# Reshaping a nanobody against a phage tail assembly chaperone-like domain

A phenylalanine projects from a helix at the heart of this binding site, with an aspartate one turn along. The target is a phage tail assembly chaperone-like domain-containing protein from Pseudomonas, and the binder is a 114-residue nanobody. All structures and outcomes here are predictions from a model, untested by experiment.

Target sequence: MNVFFCAETGGFYPGEPYGDAVGKECVELSLETYQTLMHEIEQGKEIKIVDGRPKAFNSVVRPDQLIAFERDWRDSNIRNTEWLVARHREEKDLELAPTLAVEQFSELLSYRQSLRDWPQTKSFPSAELRPIAPFWIAEQPQ

Starting nanobody: QVQLVESGGGLVQAGGSLRLSCAASGSIISTNTSGWYRQAPGKQRELVAAISSSGYILYADSVKGRFTLSRDNAKNTVYLQMNSLKPEDTAVYYCNVNSVGNYWGQGTQVTVSS

Co-folded model of the target and the binder:
């Protein structure tokens, strides 16, 4: 049985290239090479492409990568709520009835402060313990 | 309204590969956390892989080494390369973008036969 590897897709194709590998350059792997790679994956290694061929490497999850991911999440959520603060303040400055109720605006500011504080909490960087957005934020028209 | 469209699911024999794609109708992939969840019949939806706005990637333990998440910011598309598929990977796979809420695709079925 032939197993094909396509560097462009990163996939392994028993028998023949199929799906998104059709028409792309593929290399044939011996069954032994394929089985070795699959065994190494079962042992927790990662496959990377070196000179167009698959090779297994030790997988290392670095604490700084998890921390950086969680800081990015926090930053995105601060950024994505800035327009609500801006709208509320403009409405107040124009003496219009604000779209958010007083209590909603207070919740919004509290949530945004929780986001700013998130990396300094003992729960950081556990995604399960993130600050929870007020449910009504997602319903706001932009 | 942002829409997410998944493609690339299907039936595949164990040990084979599939590549899932998720195209966003707006430019939200590069600025938000995005990725893939899956739900098998009778089970809770679970995270498979996620990529942050800066490109940091996390994987569920059950798929590490076998699945690779990537994105193309110019095409507003996130991809999941699934290698060494097992019958246990059979599920509906959902694209997700976490912005000020969660955007979900319609789901694409992946079925892995013995």
């Amino acid at each position: 049985m032939n197993v094909f590897f396509c560097a462009e897709t990163g996939g392994f194709y028993p028998g023949e290239p199929y799906g998104d590998a059709v028409g792309k350059e593929c290399v044939e792997l011996s069954l032994e090479t394929y089985q070795t790679l699959m065994h190494e994956i079962e042992q927790g290694k990662e496959i990377k492409i070196v000179d167009g061929r698959p090779k297994a490497f030790n997988s290392v999850v670095r604490p700084d990568q998890l921390i950086a991911f969680e800081r990015d999440w926090r930053d995105s959520n601060i950024r994505n709520t800035e327009w609500l603060v801006a709208r509320h303040r403009e409405e107040k400055d124009l003496e219009l009835a604000p779209t958010l109720a007083v209590e909603q605006f207070s919740e919004l500011l509290s949530y945004r402060q929780s986001l700013r504080d998130w990396p300094q909490t003992k729960s950081f960087p556990s995604a399960e313990l993130r600050p929870i957005a007020p449910f009504w934020i997602a319903e706001q028209p932009q | 309204q942002v829409q997410l469209v998944e493609s690339g699911g299907g039936l595949v024999q164990a040990g084979g590969s599939l590549r899932l794609s998720c195209a966003a109708s707006g430019s939200i992939i590069s600025t938000n956390t995005s990725g893939w969840y899956r739900q098998a019949p009778g089970k809770q939806r679970e995270l498979v892989a996620a990529i942050s706005s800066s490109g940091y990637i996390l994987y569920a333990d059950s798929v590490k080494g076998r699945f690779t998440l990537s994105r193309d910011n110019a095409k507003n598309t996130v991809y999941l390369q699934m290698n060494s598929l097992k019958p246990e990977d059979t599920a509906v796979y959902y694209c997700n973008v976490n912005s000020v809420g969660n955007y979900w695709g319609q789901g694409t079925q992946v079925t892995v036969s013995s």

Numbering runs sequentially along each chain, without an antibody scheme. The phenylalanine is target F69, initially surrounded by nanobody T33, A50, S52, Y56 and L58. CDR1 and CDR3 reach target N80, while the framework lies against a target strand around F12. Each design mutates the parent sequence, meaning the best so far, and is compared with it. Mutated positions always belong to the nanobody.

Design 1. L58F/V100Q changes a CDR2 leucine resting on target L66 and F69, and a CDR3 valine touching target N80, T81 and I137. The result is a far poorer predicted binder, and the model cannot place it reliably. Extra bulk at 58 or polarity at 100 could be responsible.

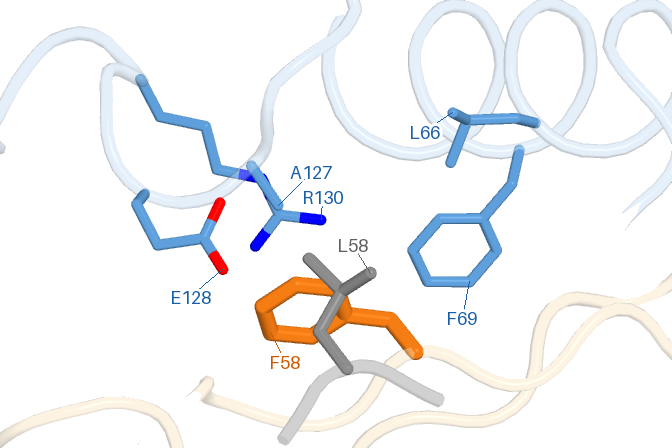
L58F near target L66 and F69, with the old side chain gray, the new one orange and target residues blue. These views use one predicted model apiece and draw its polar contacts as dashes; some don't hold up in repeat predictions, and the text doesn't count them.

Design 2. Y56S/V100E removes the CDR2 ring lying against target A68 and F69, and puts a charge in place of the valine beside target N80, T81 and I137. Computed binding goes down sharply, with no dependable binding mode. Serine covers much less surface than tyrosine, and glutamate is costly to bury, so either may contribute.

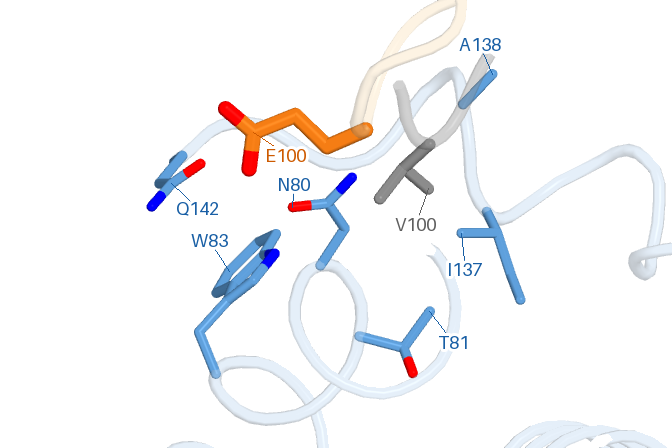
V100E, overlaid on the parent's pose, near target N80, T81 and I137.

Design 3. G101F adds a side chain to a CDR3 glycine that only grazes target A138. This design ranks better and becomes the parent sequence. The new ring lies against target I137 and A138, probably burying a nonpolar patch that glycine left open.

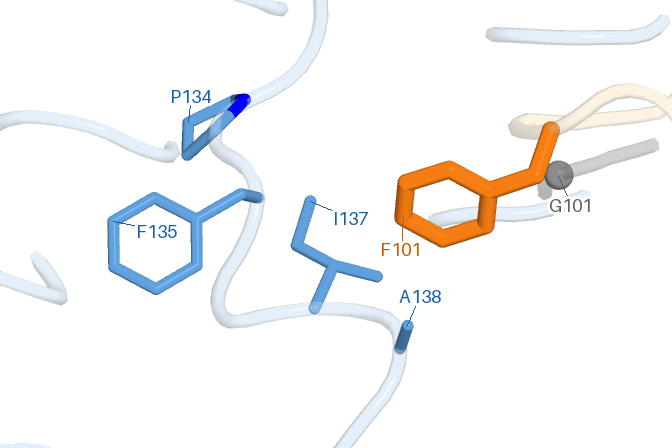
G101F beside target P134, F135, I137 and A138.

Design 4. S54K replaces a CDR2 serine that hydrogen-bonds to target D72 through both backbone and side chain. Computed binding is about level, and the parent stays. Lysine keeps the backbone bond and leans on D72, but the side-chain bond goes, as do bonds from nanobody S53 to D72 and from nanobody T31 to target S76. A favorable charge near the aspartate may offset these losses.

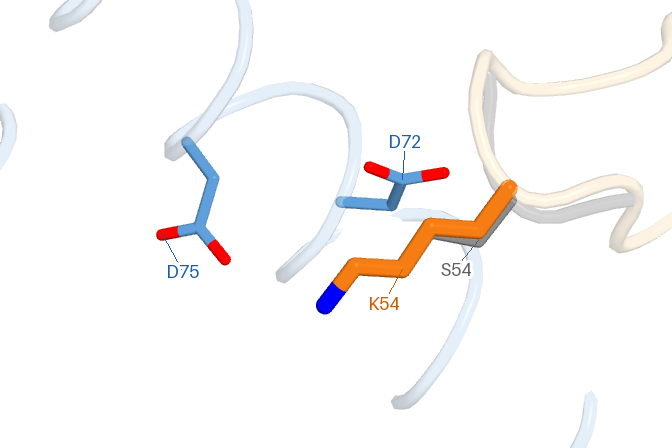
S54K beside target D72 and D75.

Design 5. L58W/V100N alters the leucine now touching target Q65, L66 and F69, and the valine against target N80. It ranks far worse, and no convincing complex emerges. As in design 1, a large ring at 58 accompanies a polar group at 100, so their effects cannot be separated.

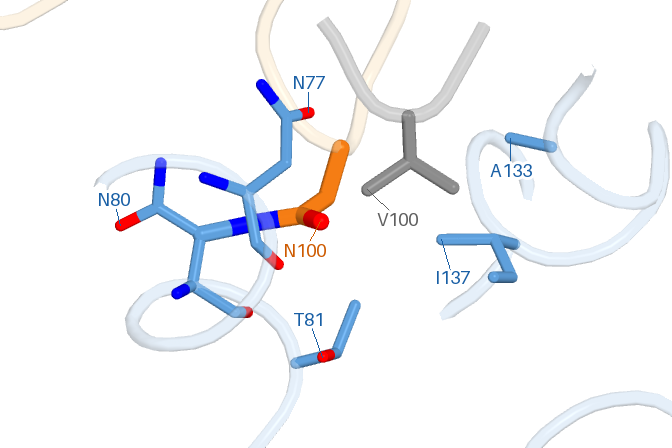
V100N near target N77, N80, T81 and I137.

Design 6. L58F/V100P revisits those positions, the leucine by target Q65, L66 and F69 and the valine by target N80. Again the variant is a much poorer predicted binder with an uncertain placement. Proline adds no polar group, so polarity at 100 cannot explain all these losses. The ring may crowd the target helix, or proline may distort CDR3.

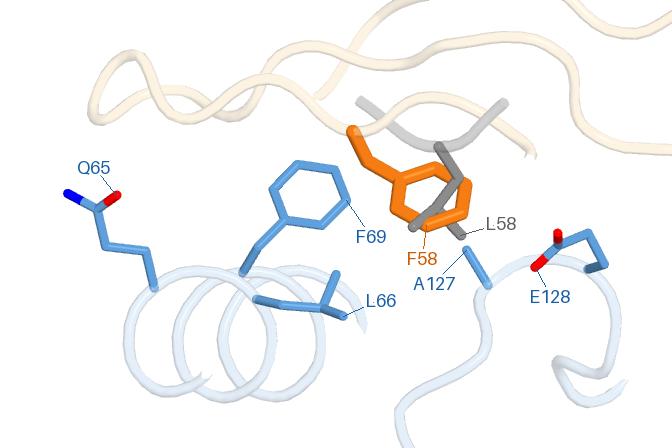
L58F near target Q65, L66 and F69.

Design 7. T31I/F101I changes a CDR1 threonine whose backbone bonds to target S76, and the phenylalanine covering target I137 and A138. The ranking hardly moves, and the parent is kept. I31 only brushes target S76 and N80, while I101 retains A138. Nanobody S30 and N32 gain contacts with target N80 and W73 respectively, but nanobody S53 and S99 lose hydrogen bonds. These shifts may roughly cancel.

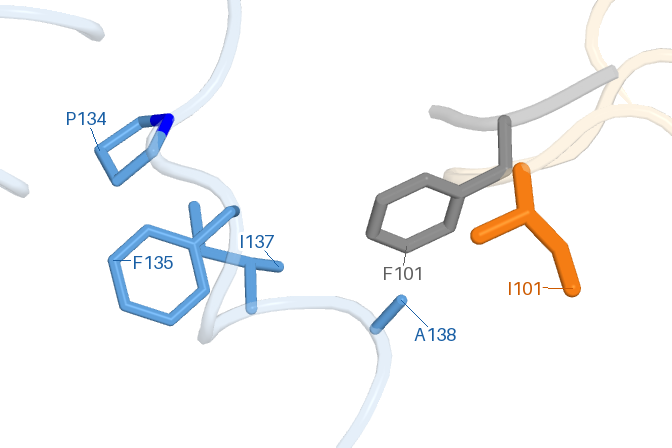
F101I beside target F135, I137 and A138.

Design 8. S53P/S99I replaces a CDR2 serine hydrogen-bonded to target D72 and R79, and a CDR3 serine bonded to target N80. Computed binding goes up, and both mutations are carried forward. P53 rests against D72, while I99 makes only glancing contact with target N77 and N80. Elsewhere, nanobody N98 gains a bond to N77, the T31 backbone switches from target S76 to R79, and framework R66 meets target I41. Proline may stiffen CDR2 in a useful shape, though neither mutation is tried alone.

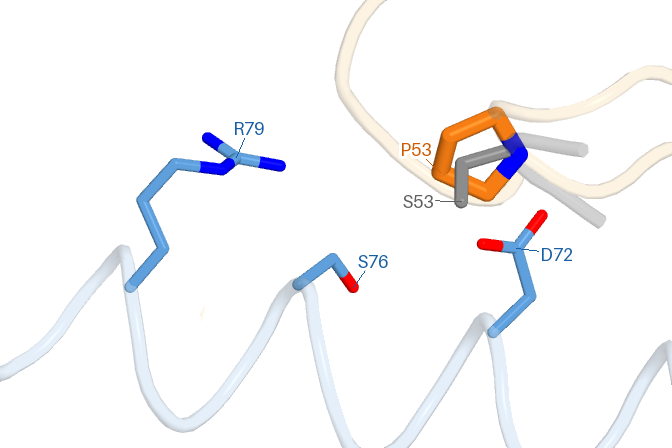
S53P beside target D72, S76 and R79.

Design 9. Y56N/I99T exchanges the tyrosine spanning target Q65, A68 and F69, and the isoleucine at the fringe of target N77 and N80. This is a poorer predicted binder. N56 still touches A68 and F69 and bonds to target D72, but no longer reaches Q65. T99 remains peripheral, and nanobody N98 and V100 lose their bonds to N77. The new hydrogen bond apparently does not repay the lost ring and CDR3 contacts.

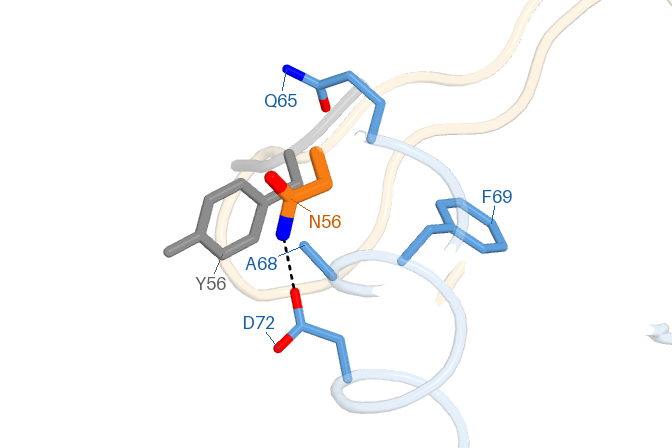
Y56N beside target Q65, A68, F69 and D72.

Design 10. T33R/A50F enlarges two small residues, in CDR1 and CDR2, that both touch target F69. The design ranks far worse and has no trustworthy docked arrangement. Small side chains here probably leave a hollow for the target's ring, which larger ones would fill.

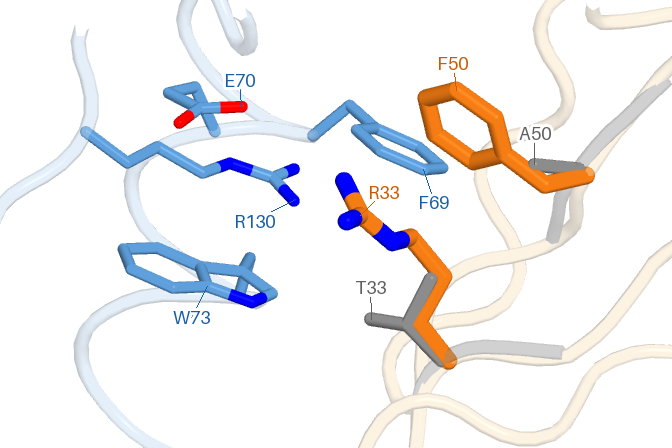
T33R/A50F, overlaid on the parent's pose, near target F69, E70 and W73.

Design 11. S54K/L58K puts lysines in place of the serine bonded to target D72 and the leucine against target Q65, L66 and F69. It is a better predicted binder and takes over as the parent sequence. K54 keeps the backbone bond and lies along D72. K58 still touches L66 and F69, despite approaching the like-charged target R130. Its flexible hydrocarbon stem may stand in for leucine while nearby target E70 tempers the repulsion. S54K alone made little difference, which points toward K58, although that test used an earlier parent.

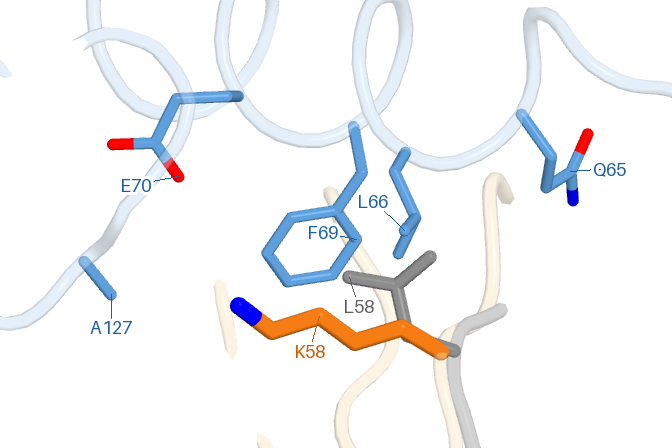
L58K beside target Q65, L66, F69 and E70.

Design 12. K58Y/V100Q changes the lysine between target L66, F69 and R130, and the valine that touches target N80 and bonds through its backbone to target N77. Computed binding goes down steeply. Y58 keeps L66 and F69 and removes the like-charge pairing. Q100 bonds to the N80 backbone and reaches target I137, but the N77 bond disappears and nanobody F101 loses target A133 and F135. A displaced CDR3 is one plausible cause, though the ring at 58 may also contribute.

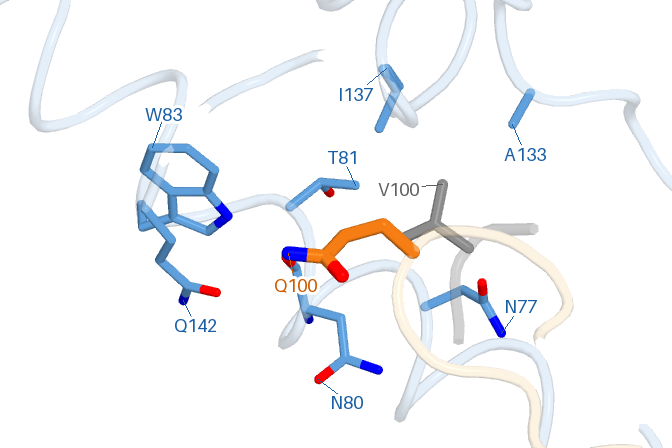
V100Q near target N77, N80, A133 and I137.

Design 13. S52Y/G55K alters a CDR2 serine that touches target F69 and hydrogen-bonds to target D72, along with a glycine skimming D72. A far poorer predicted binder results, with no well-defined position on the target. Tyrosine may not fit the serine's space, and the turn may need glycine's backbone freedom.

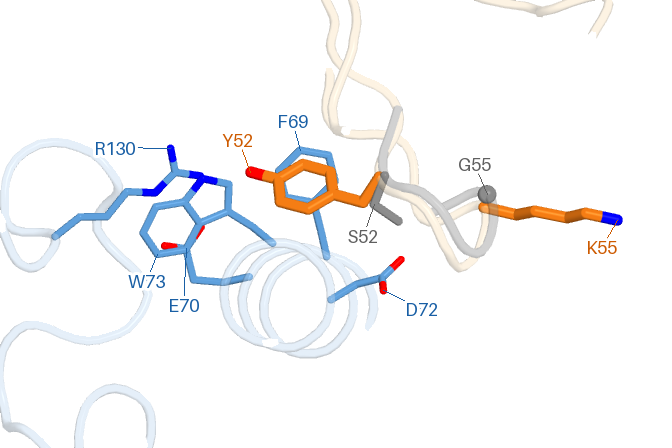
S52Y/G55K, overlaid on the parent's pose, near target F69, D72 and W73.

Design 14. N32L replaces the CDR1 asparagine that hydrogen-bonds to target N80. This single mutation ranks far worse, leaving the model unsure how the proteins meet. Leucine is similar in size but cannot make that side-chain bond, suggesting that the amide matters for recognition or loop shape.

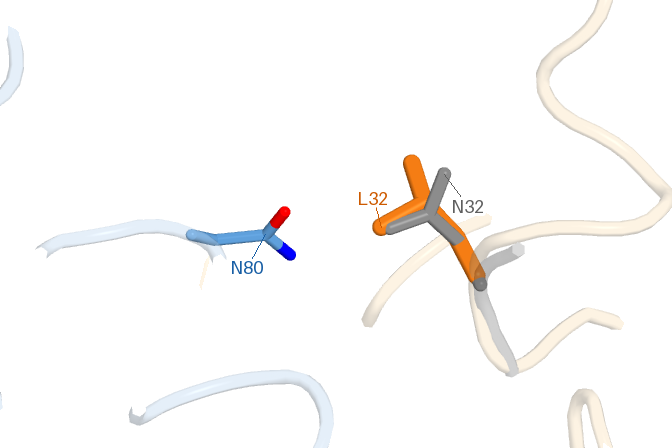
N32L, overlaid on the parent's pose, near target N80.

Design 15. T33K lengthens and charges the threonine against target F69. Computed binding goes down by a wide margin. K33 finds no consistent partner, nanobody Y56 loses target Q65, and nanobody F101 loses target F135. A long, charged side chain seems to fit poorly beside the ring and unsettle the surrounding interface.

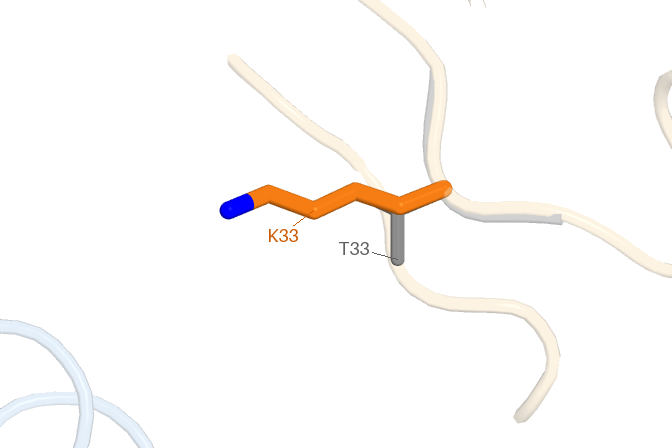
T33K, with the parent overlaid on the variant's pose and no target residue close enough to draw.

Design 16. T33L/Y56L puts leucines in place of the threonine against target F69 and the tyrosine over target Q65, A68 and F69. The pair ranks much worse. L33 touches F69 and adds target W73, while L56 keeps A68 and F69 but loses Q65. Framework S84 also parts from target M38. Hydrophobicity alone seems insufficient here, perhaps because 33 must be compact or 56 broad.

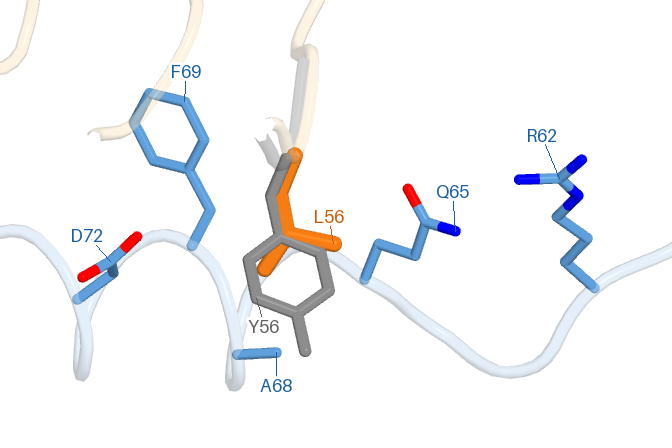
Y56L beside target Q65, A68 and F69.

Design 17. K54I/Y56I replaces the lysine along target D72 and the tyrosine covering target Q65, A68 and F69. This is a far poorer predicted binder, for which no credible complex is found. Every design lacking Y56 has lost ground, consistent with a need for its ring, but each also carries another mutation. Here, branched isoleucine at 54 could strain the turn.

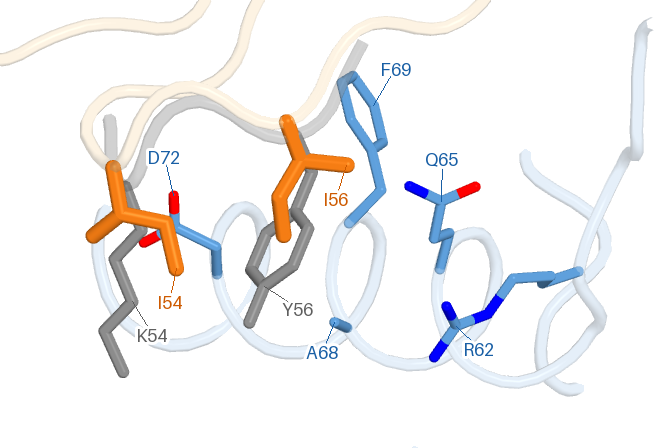
K54I/Y56I near target Q65, A68, F69 and D72.

The best sequence overall is design 11, carrying S53P/S54K/L58K/S99I/G101F. It ranks far better than the starting nanobody, and its interface is predicted with confidence.

Final nanobody: QVQLVESGGGLVQAGGSLRLSCAASGSIISTNTSGWYRQAPGKQRELVAAISPKGYIKYADSVKGRFTLSRDNAKNTVYLQMNSLKPEDTAVYYCNVNIVFNYWGQGTQVTVSS

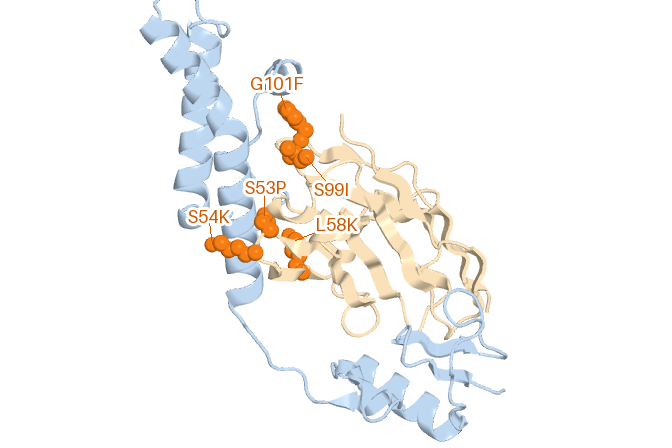
The final complex, with the target pale blue, the nanobody pale orange and the mutated side chains as orange spheres.

The predictions favor a close-fitting cradle for target F69: compact nanobody residues at 33, 50 and 52, tyrosine at 56, and a flexible lysine at 58. Target D72 takes hydrogen bonds from nanobody S52 and the backbone of 54, with proline accommodated at 53. Target N80 pairs with the amide of nanobody N32, and target N77 with nanobody N98 and the V100 backbone.

A hydrophobic side chain at nanobody 101 is the clearest single gain, with phenylalanine finally covering target A133, F135, I137 and A138. The framework, never mutated, supplies further anchors, including backbone pairing between its S17 and target F12 and a salt bridge from its K86 to target E42.

The predictions argue most directly against lysine at nanobody 33 and leucine at 32. They also discourage bulk at 50, 52 or 55, aromatic rings at 58, and replacing Y56 or V100, although that evidence comes only from paired mutations.